# A helical minibinder against a Mesorhizobium pentapeptide repeat protein

The starting design is a 94-residue minibinder that lays its first and third helices against a loop-rich face of a pentapeptide repeat-containing protein from an unclassified Mesorhizobium. All structures and outcomes here are model predictions, and none has been checked by experiment.

Target sequence: MRAREIQRSNFQGANLTNVDFTKAELGRAQFHDADISGSRFSFANLARADFRGATFTAPIDFDRAFFFLTRIEGVDLSNSAGLSQWQLNMACGDARTELPSGLTRPEDWPCQFQQE

Starting design: DENFEKEIKKTLKMFSNMFEMAIELVKDDDDEEDDEEFKKFVKKFYFLFLSLLEIRESLEKGDRKEDEKKFEDTLEKNLMELQEFVEKKMEKKQ

Co-folded model of the target and the binder:
């Protein structure tokens, strides 16, 4: 997919299983109720993207994706690949967000500001 | 705007933490090209700080929302570029 053509994309309710989003420009993309199982987001720009309510039961690759203010409240990331602590430190999660082993929940969750 | 200030506080903390990491990585490496690239981030941070002061001052002068959006977009872009720089440096240290 071309980078600029998918910014602010609305994928609500979409079946996006096993999709390759490597290096995709997905800023502010909406994944509410989407099934993204098995998809790859390596190096993707996920700034302010919204994963709340997304389904992913197969491993998702987030290696070096840009997690600036990415919405992950209530998302189960325990089976995700490639996540680093500082991706989580940039993101907005909450007490329900599940993390892979070896990563810690940032103290500034949940974010105390509204995003669009 | 109180919402803008809270978001910026978190974002600037993220920038500061990543910037400190970049300093340590450059300090351990005598690569002149990396030093010049890092100096560009210092300059970008300085101009971001000046922009923030202008936005705070503009409360008395009119439409602040457009300036806040421009600041947020610029900070986001610069943070992404800084992350790429840091990750690149960490790979060289393998």
């Amino acid at each position: 997919m071309r980078a600029r053509e998918i910014q602010r994309s609305n994928f609500q309710g979409a079946n996006l299983t096993n999709v390759d989003f490597t290096k995709a420009e997905l800023g502010r993309a909406q994944f509410h109720d989407a099934d993204i199982s098995g998809s790859r987001f390596s190096f993707a720009n996920l700034a302010r993207a919204d994963f709340r309510g997304a389904t992913f039961t197969a491993p998702i690759d987030f290696d070096r994706a840009f997690f600036f203010l990415t919405r992950i409240e209530g998302v189960d990331l325990s089976n995700s690949a490639g996540l680093s602590q500082w991706q989580l430190n940039m993101a907005c999660g909450d007490a329900r967000t599940e993390l892979p082993s070896g990563l810690t929940r940032p103290e500034d969750w949940p974010c105390q500001f509204q995003q669009e | 705007d109180e919402n803008f200030e809270k978001e910026i506080k978190k974002t600037l903390k993220m920038f500061s933490n990543m910037f400190e990491m970049a300093i340590e990585l450059v300090k351990d490496d005598d690569d002149e090209e990396d030093d010049e690239e890092f100096k560009k981030f210092v300059k970008k941070f300085y101009f971001l700080f000046l922009s923030l002061l202008e936005i705070r001052e503009s409360l008395e002068k009119g439409d602040r929302k457009e300036d806040e959006k421009k600041f947020e977009d610029t900070l986001e872009k610069n943070l992404m570029e800084l992350q790429e720089f840091v990750e690149k440096k960490m790979e060289k240290k393998q």

Helix 1 runs along the target's Phe113, Leu69, Phe68, Met90 and Trp86, while helix 3 crosses its Phe68, Phe66 and Asn45. Binder glutamates form salt bridges with the target's Arg48 and Arg64, and binder Lys10 forms one with Asp108. Every substitution is in the binder, and each mutant is built on and compared with the template, the best design so far.

## Mutant 1

What happens when p.Met80Leu and p.Val86Glu are made in helix 3?

Predicted affinity decreases sharply, and the model cannot place the binder with confidence. Met80 lies against the target's Asn45 and Phe66, which the shorter, branched leucine may reach less well. Binder Val86 has no lasting target contact, but a charge there could disturb the helical bundle. Either substitution could be responsible.

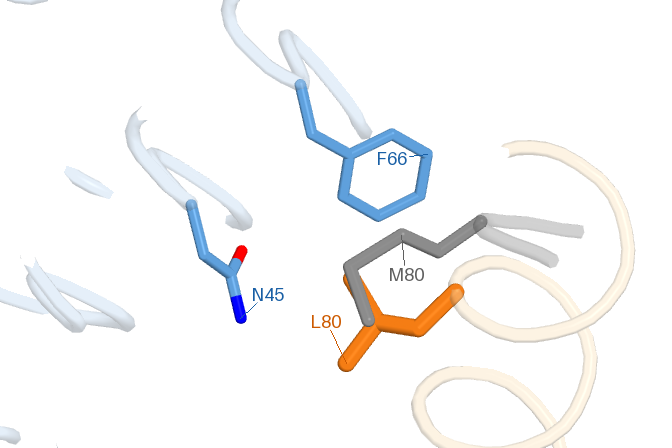
The p.Met80Leu substitution, overlaid on the earlier pose near Asn45 and Phe66, with the old side chain gray, the new one orange and target residues blue. Only one of the repeated predictions is pictured each time, with dashes for its possible hydrogen bonds; the text follows the consensus of the predictions, so the two can differ.

## Mutant 2

How does the design fare with p.Met80Phe and p.Glu87Leu, both in helix 3?

Predicted affinity increases greatly. Phe80 keeps methionine's contacts with the target's Asn45 and Phe66, now through an aromatic ring. Leu87 still touches the target's Arg64 and also reaches Trp86. Elsewhere, binder Met14 gains Leu69 and Gln83 gains Phe66, while Met18 loses Trp86. Better nonpolar coverage of the target's rings is a plausible explanation, though the credit cannot be divided. This mutant becomes the template.

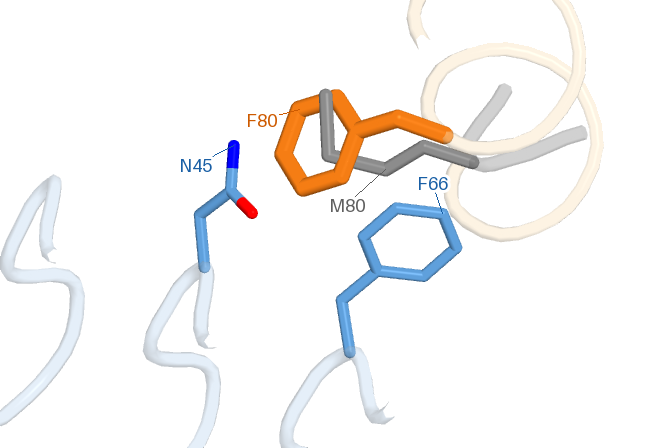
The p.Met80Phe substitution beside the target's Asn45 and Phe66.

## Mutant 3

What do p.Gln83Met and p.Phe85Ala do in helix 3?

The pair is computed to be highly unfavorable, leaving no reliable pose. In the template, Gln83 rests against the target's Phe66 and Trp86, and methionine removes its polar amide. Phe85 makes no persistent target contact, but losing its ring might weaken the binder's own packing.

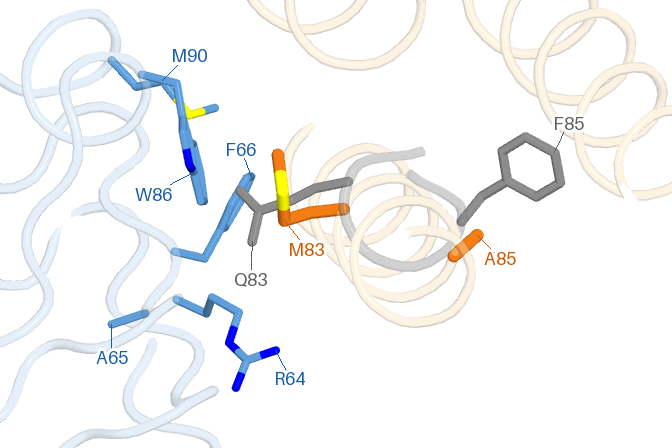
The p.Gln83Met and p.Phe85Ala substitutions, with the target's Phe66, Trp86 and Met90.

## Mutant 4

What follows from p.Asp73Glu and p.Leu79Phe in helix 3?

By the model, the mutant is far less likely to bind, and its placement is uncertain. Leu79 fits among the target's Phe66, Phe68 and Met90, where a ring may be too bulky. Lengthening Asp73 could also upset its salt bridge with the target's Arg28.

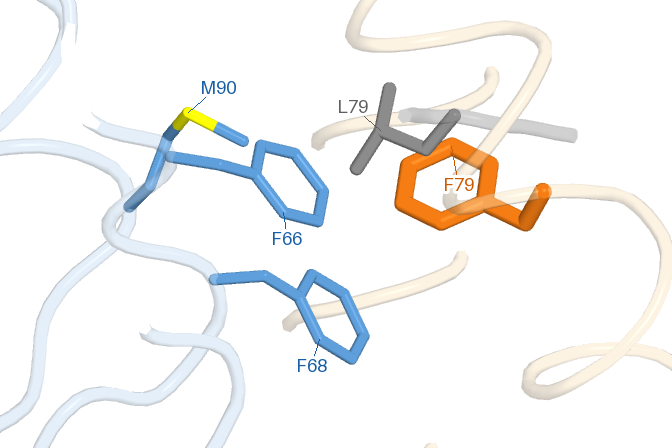
The p.Leu79Phe substitution, overlaid on the earlier pose near the target's Phe66, Phe68 and Met90.

## Mutant 5

What is the effect of p.Asn3Asp in helix 1 with p.Glu68Ile in helix 3?

Predicted affinity drops steeply, with no dependable pose. Asn3 touches the target's Phe113 and hydrogen-bonds to the backbone of Gln114. Aspartate has a similar shape, but its charged side chain cannot donate a hydrogen bond. Binder Glu68 has no stable target contact, though its replacement may still contribute.

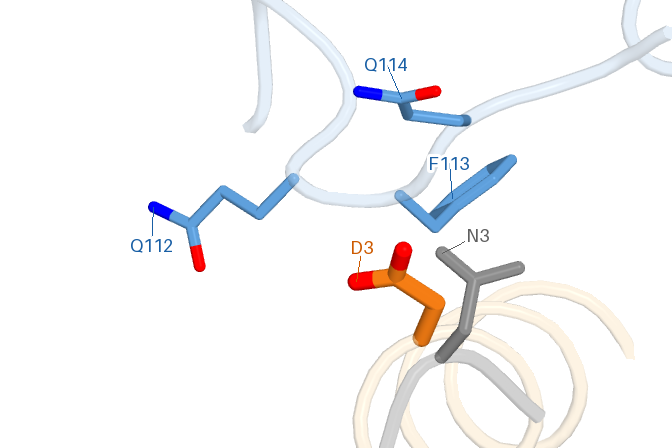
The p.Asn3Asp substitution near the target's Gln112, Phe113 and Gln114.

## Mutant 6

What does the charge reversal p.Lys69Glu do in helix 3?

Predicted affinity is essentially unchanged. Lys69 sits near the target's similarly charged Arg8. Glutamate removes that pairing but finds no steady partner, which suggests the repulsion matters little. The template keeps its lysine.

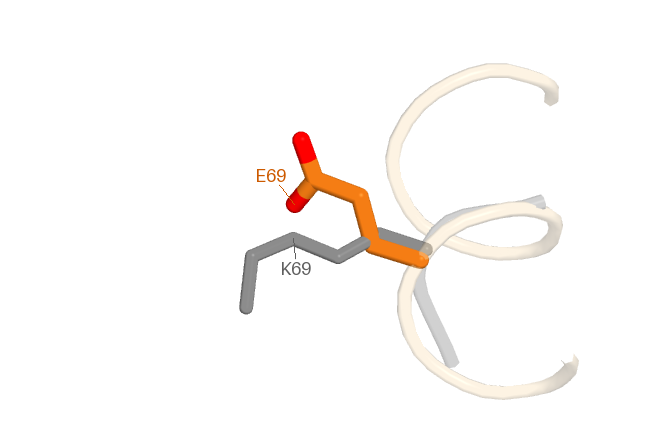
The p.Lys69Glu substitution, with no target residue near enough to draw.

## Mutant 7

How do p.Gln83Leu and p.Leu87Ile affect helix 3's fit?

The model rates binding as much less likely and settles on no convincing pose. In the template, both positions touch the target's Trp86, with Gln83 also on Phe66 and Leu87 on Arg64. Leucine loses the amide, and isoleucine branches closer to the backbone, so either could spoil the fit.

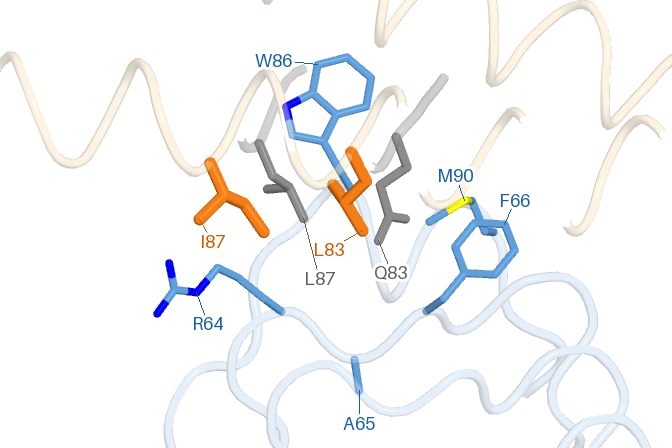
The p.Gln83Leu and p.Leu87Ile substitutions near the target's Arg64, Phe66 and Trp86.

## Mutant 8

What if helix 3 carries p.Leu79Val and p.Gln83Val?

This combination is computed to be very unfavorable, and no trustworthy complex emerges. Together, the original residues cover the target's Phe66, Phe68, Trp86 and Met90. The shorter valines may leave gaps there, and valine is also a poorer helix former.

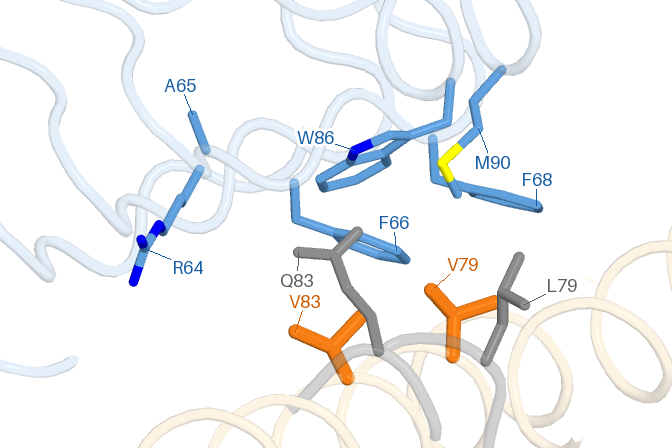
The p.Leu79Val and p.Gln83Val substitutions, overlaid on the earlier pose near the target's Phe66, Phe68, Trp86 and Met90.

## Mutant 9

What comes of p.Thr11Ser in helix 1?

Predicted affinity stays about level. Thr11 touches the target's Phe68 and Leu69, whereas serine, a methyl group smaller, keeps only Phe68. Binder Lys10 gains Met90 and Leu75 gains Phe68, perhaps compensating. The template retains threonine.

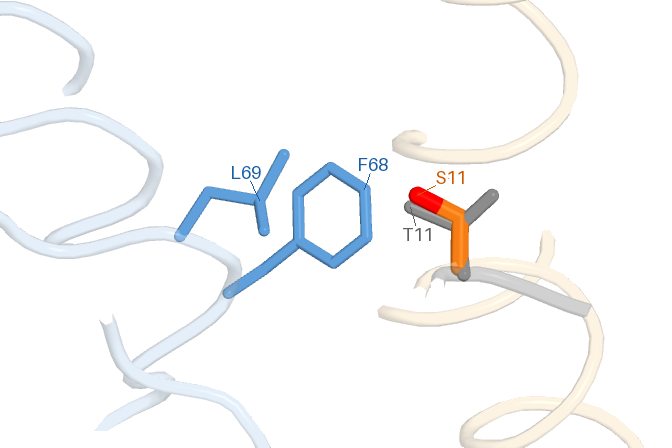
The p.Thr11Ser substitution beside the target's Phe68 and Leu69.

## Mutant 10

What does p.Gln83Met do by itself?

Predicted affinity falls heavily, and the pose becomes unreliable. Methionine might seem a natural partner for the target's Phe66 and Trp86, yet glutamine's amide or shape apparently suits this spot better. This substitution alone could account for the result of mutant 3.

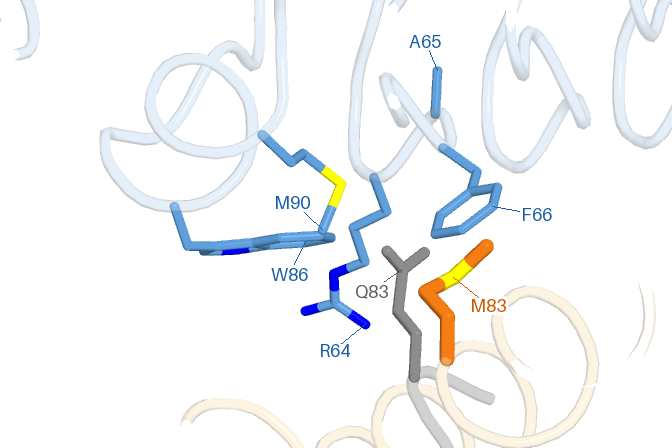
The p.Gln83Met substitution near the target's Phe66, Trp86 and Met90.

## Mutant 11

How does p.Asp67Lys in helix 3 affect the design?

The mutant is more likely to bind, by the model. Neither residue holds a target contact, and the only gain is distant: binder Lys10 now packs against the target's Asp108. The contacts do not explain the result, though lysine may stabilize the helix or improve its charge balance. The substitution joins Phe80 and Leu87 in the template.

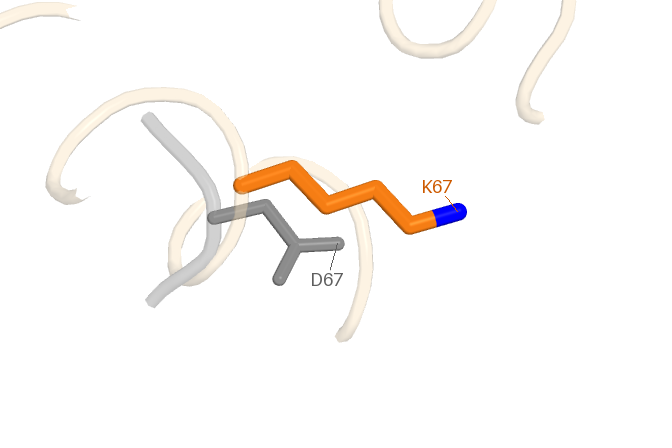
The p.Asp67Lys substitution, with no target residue within drawing range.

## Mutant 12

What happens with p.Glu76Gln in helix 3?

Predicted affinity decreases drastically, and the binder has no well-defined placement. Glu76 lies against the target's Ala47 and Phe68 and forms a salt bridge with Arg48. Glutamine preserves the size but removes the charge, so the salt bridge is probably what matters.

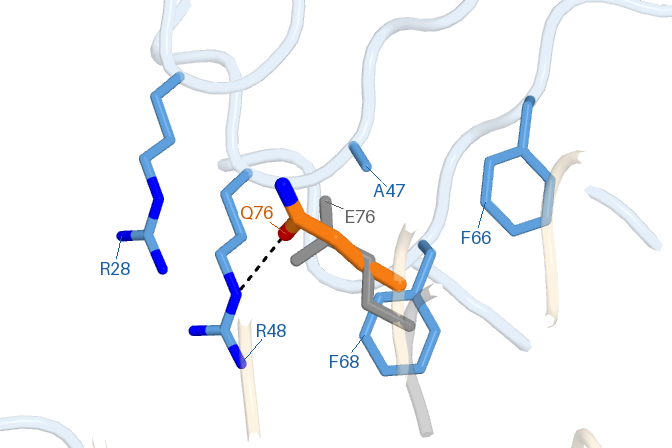
The p.Glu76Gln substitution near the target's Ala47, Arg48 and Phe68.

## Mutant 13

How do p.Lys69Glu and p.Gln83Met fare together on this template?

They are computed to be unfavorable. Glu69 only grazes the target's Arg4, where lysine had no regular contact. Met83 retains glutamine's contacts with the target's Phe66 and Trp86, so lost contacts do not explain the decline. Mutants 6 and 10 point to methionine as the likelier cause.

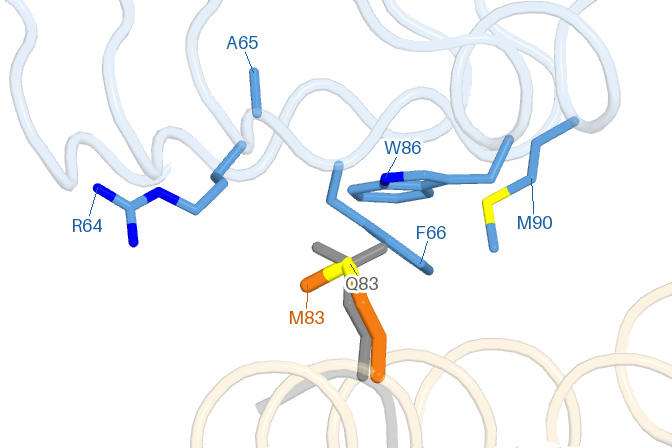
The p.Gln83Met substitution with the target's Arg64, Phe66 and Trp86.

## Mutant 14

What results from p.Thr11Ser in helix 1 plus p.Lys77Gln in helix 3?

Predicted affinity decreases. Ser11 again keeps the target's Phe68 and loses Leu69, while position 77 has no sustained contact either way. Binder Met21 gains Trp86, but Leu79 loses Met90 and Leu87 loses Trp86, suggesting that helix 3 sits less snugly. Serine alone was neutral earlier, so Gln77, the combination or the newer template may be responsible.

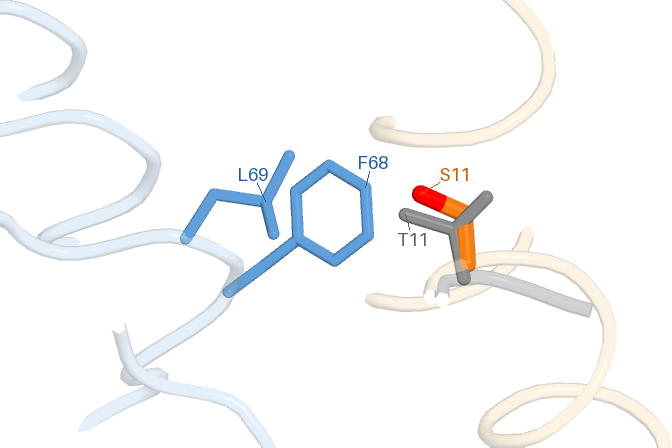
The p.Thr11Ser substitution next to the target's Phe68 and Leu69.

## Mutant 15

What about p.Lys6Arg in helix 1 with p.Leu79Ala in helix 3?

Binding becomes far less likely in the model, which finds no secure pose. Lys6 lies along the target's Gln112 and Phe113, and arginine preserves its charge. Alanine removes most of the side chain that meets the target's Phe66, Phe68 and Met90, making it the stronger suspect.

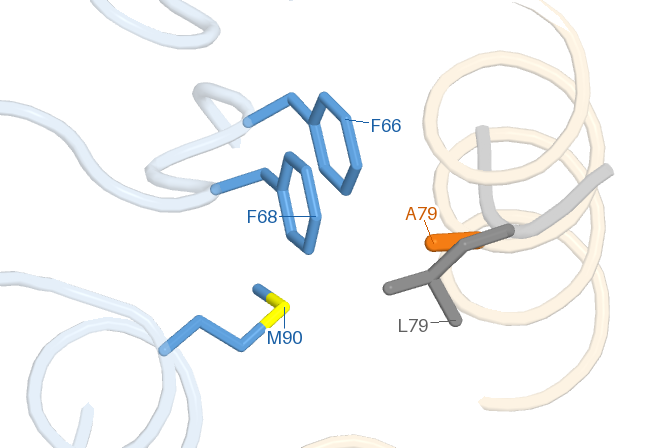
The p.Leu79Ala substitution among the target's Phe66, Phe68 and Met90.

## Mutant 16

What does combining p.Asn3Asp and p.Gln83Met do?

The computed effect is strongly unfavorable. Asp3 still touches the target's Phe113 but loses the hydrogen bond to the Gln114 backbone, while Met83 stays against Phe66 and Trp86. The lost bond may add to the penalty already seen with methionine.

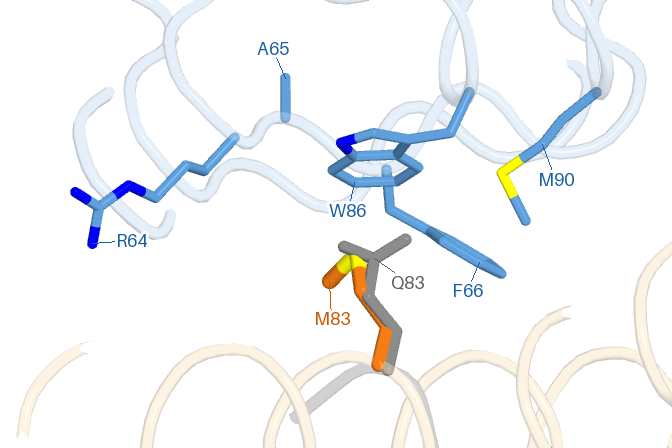
The p.Gln83Met substitution facing the target's Phe66 and Trp86.

## Mutant 17

How do p.Lys6Leu in helix 1 and p.Phe80Val in helix 3 fare?

Predicted affinity decreases by a wide margin, with no credible pose. Leucine removes lysine's charge and reach beside the target's Gln112 and Phe113. Valine offers much less surface than phenylalanine to the target's Asn45 and Phe66. Their effects cannot be separated.

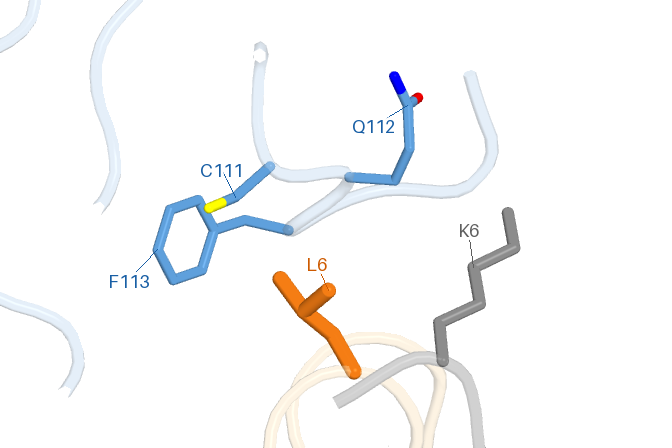
The p.Lys6Leu substitution near the target's Cys111, Gln112 and Phe113.

## What the target wants

The best design is mutant 11, carrying p.Asp67Lys, p.Met80Phe and p.Glu87Leu. Its interface is confidently modelled, and its predicted affinity is far above that of the start.

Final design: DENFEKEIKKTLKMFSNMFEMAIELVKDDDDEEDDEEFKKFVKKFYFLFLSLLEIRESLEKGDRKEKEKKFEDTLEKNLFELQEFVLKKMEKKQ

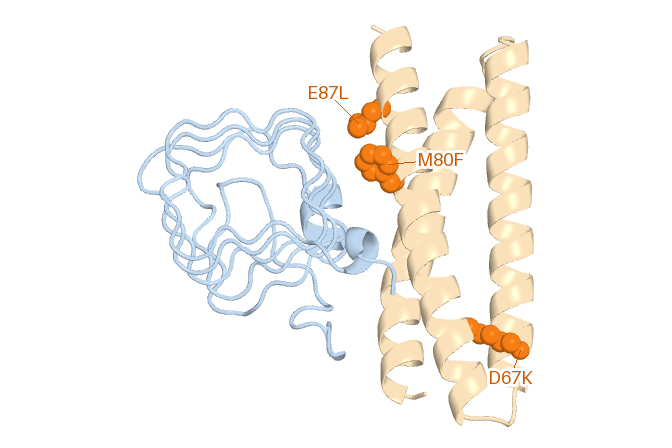
The final complex, with the target pale blue, the binder pale orange and the side chains changed from the start as orange spheres.

On helix 3, the predictions favor close nonpolar coverage of the target's Phe66, Phe68, Trp86 and Met90. That means leucine at binder position 79, phenylalanine at 80 and leucine at 87, although these were only varied in paired substitutions. Single substitutions support a negative charge at 76 for the target's Arg48, glutamine over methionine at 83, and lysine over aspartate at 67, outside the interface. Binder Glu91 pairs with the target's Arg64.

On helix 1, the favored design keeps Asn3 for the target's Gln114 backbone, Lys6 along Phe113, and Thr11, Met14 and Met18 on the nonpolar patch. Glu7 pairs with the target's Arg48, and Lys10 engages Asp108 and the backbone of Asn89 and Ala91. Of these binder positions, only 3, 6 and 11 were varied.

The predictions argue against neutralizing Glu76 or making position 83 nonpolar. With less certainty, they also disfavor resizing Leu79, shrinking Phe80 and putting aspartate at position 3.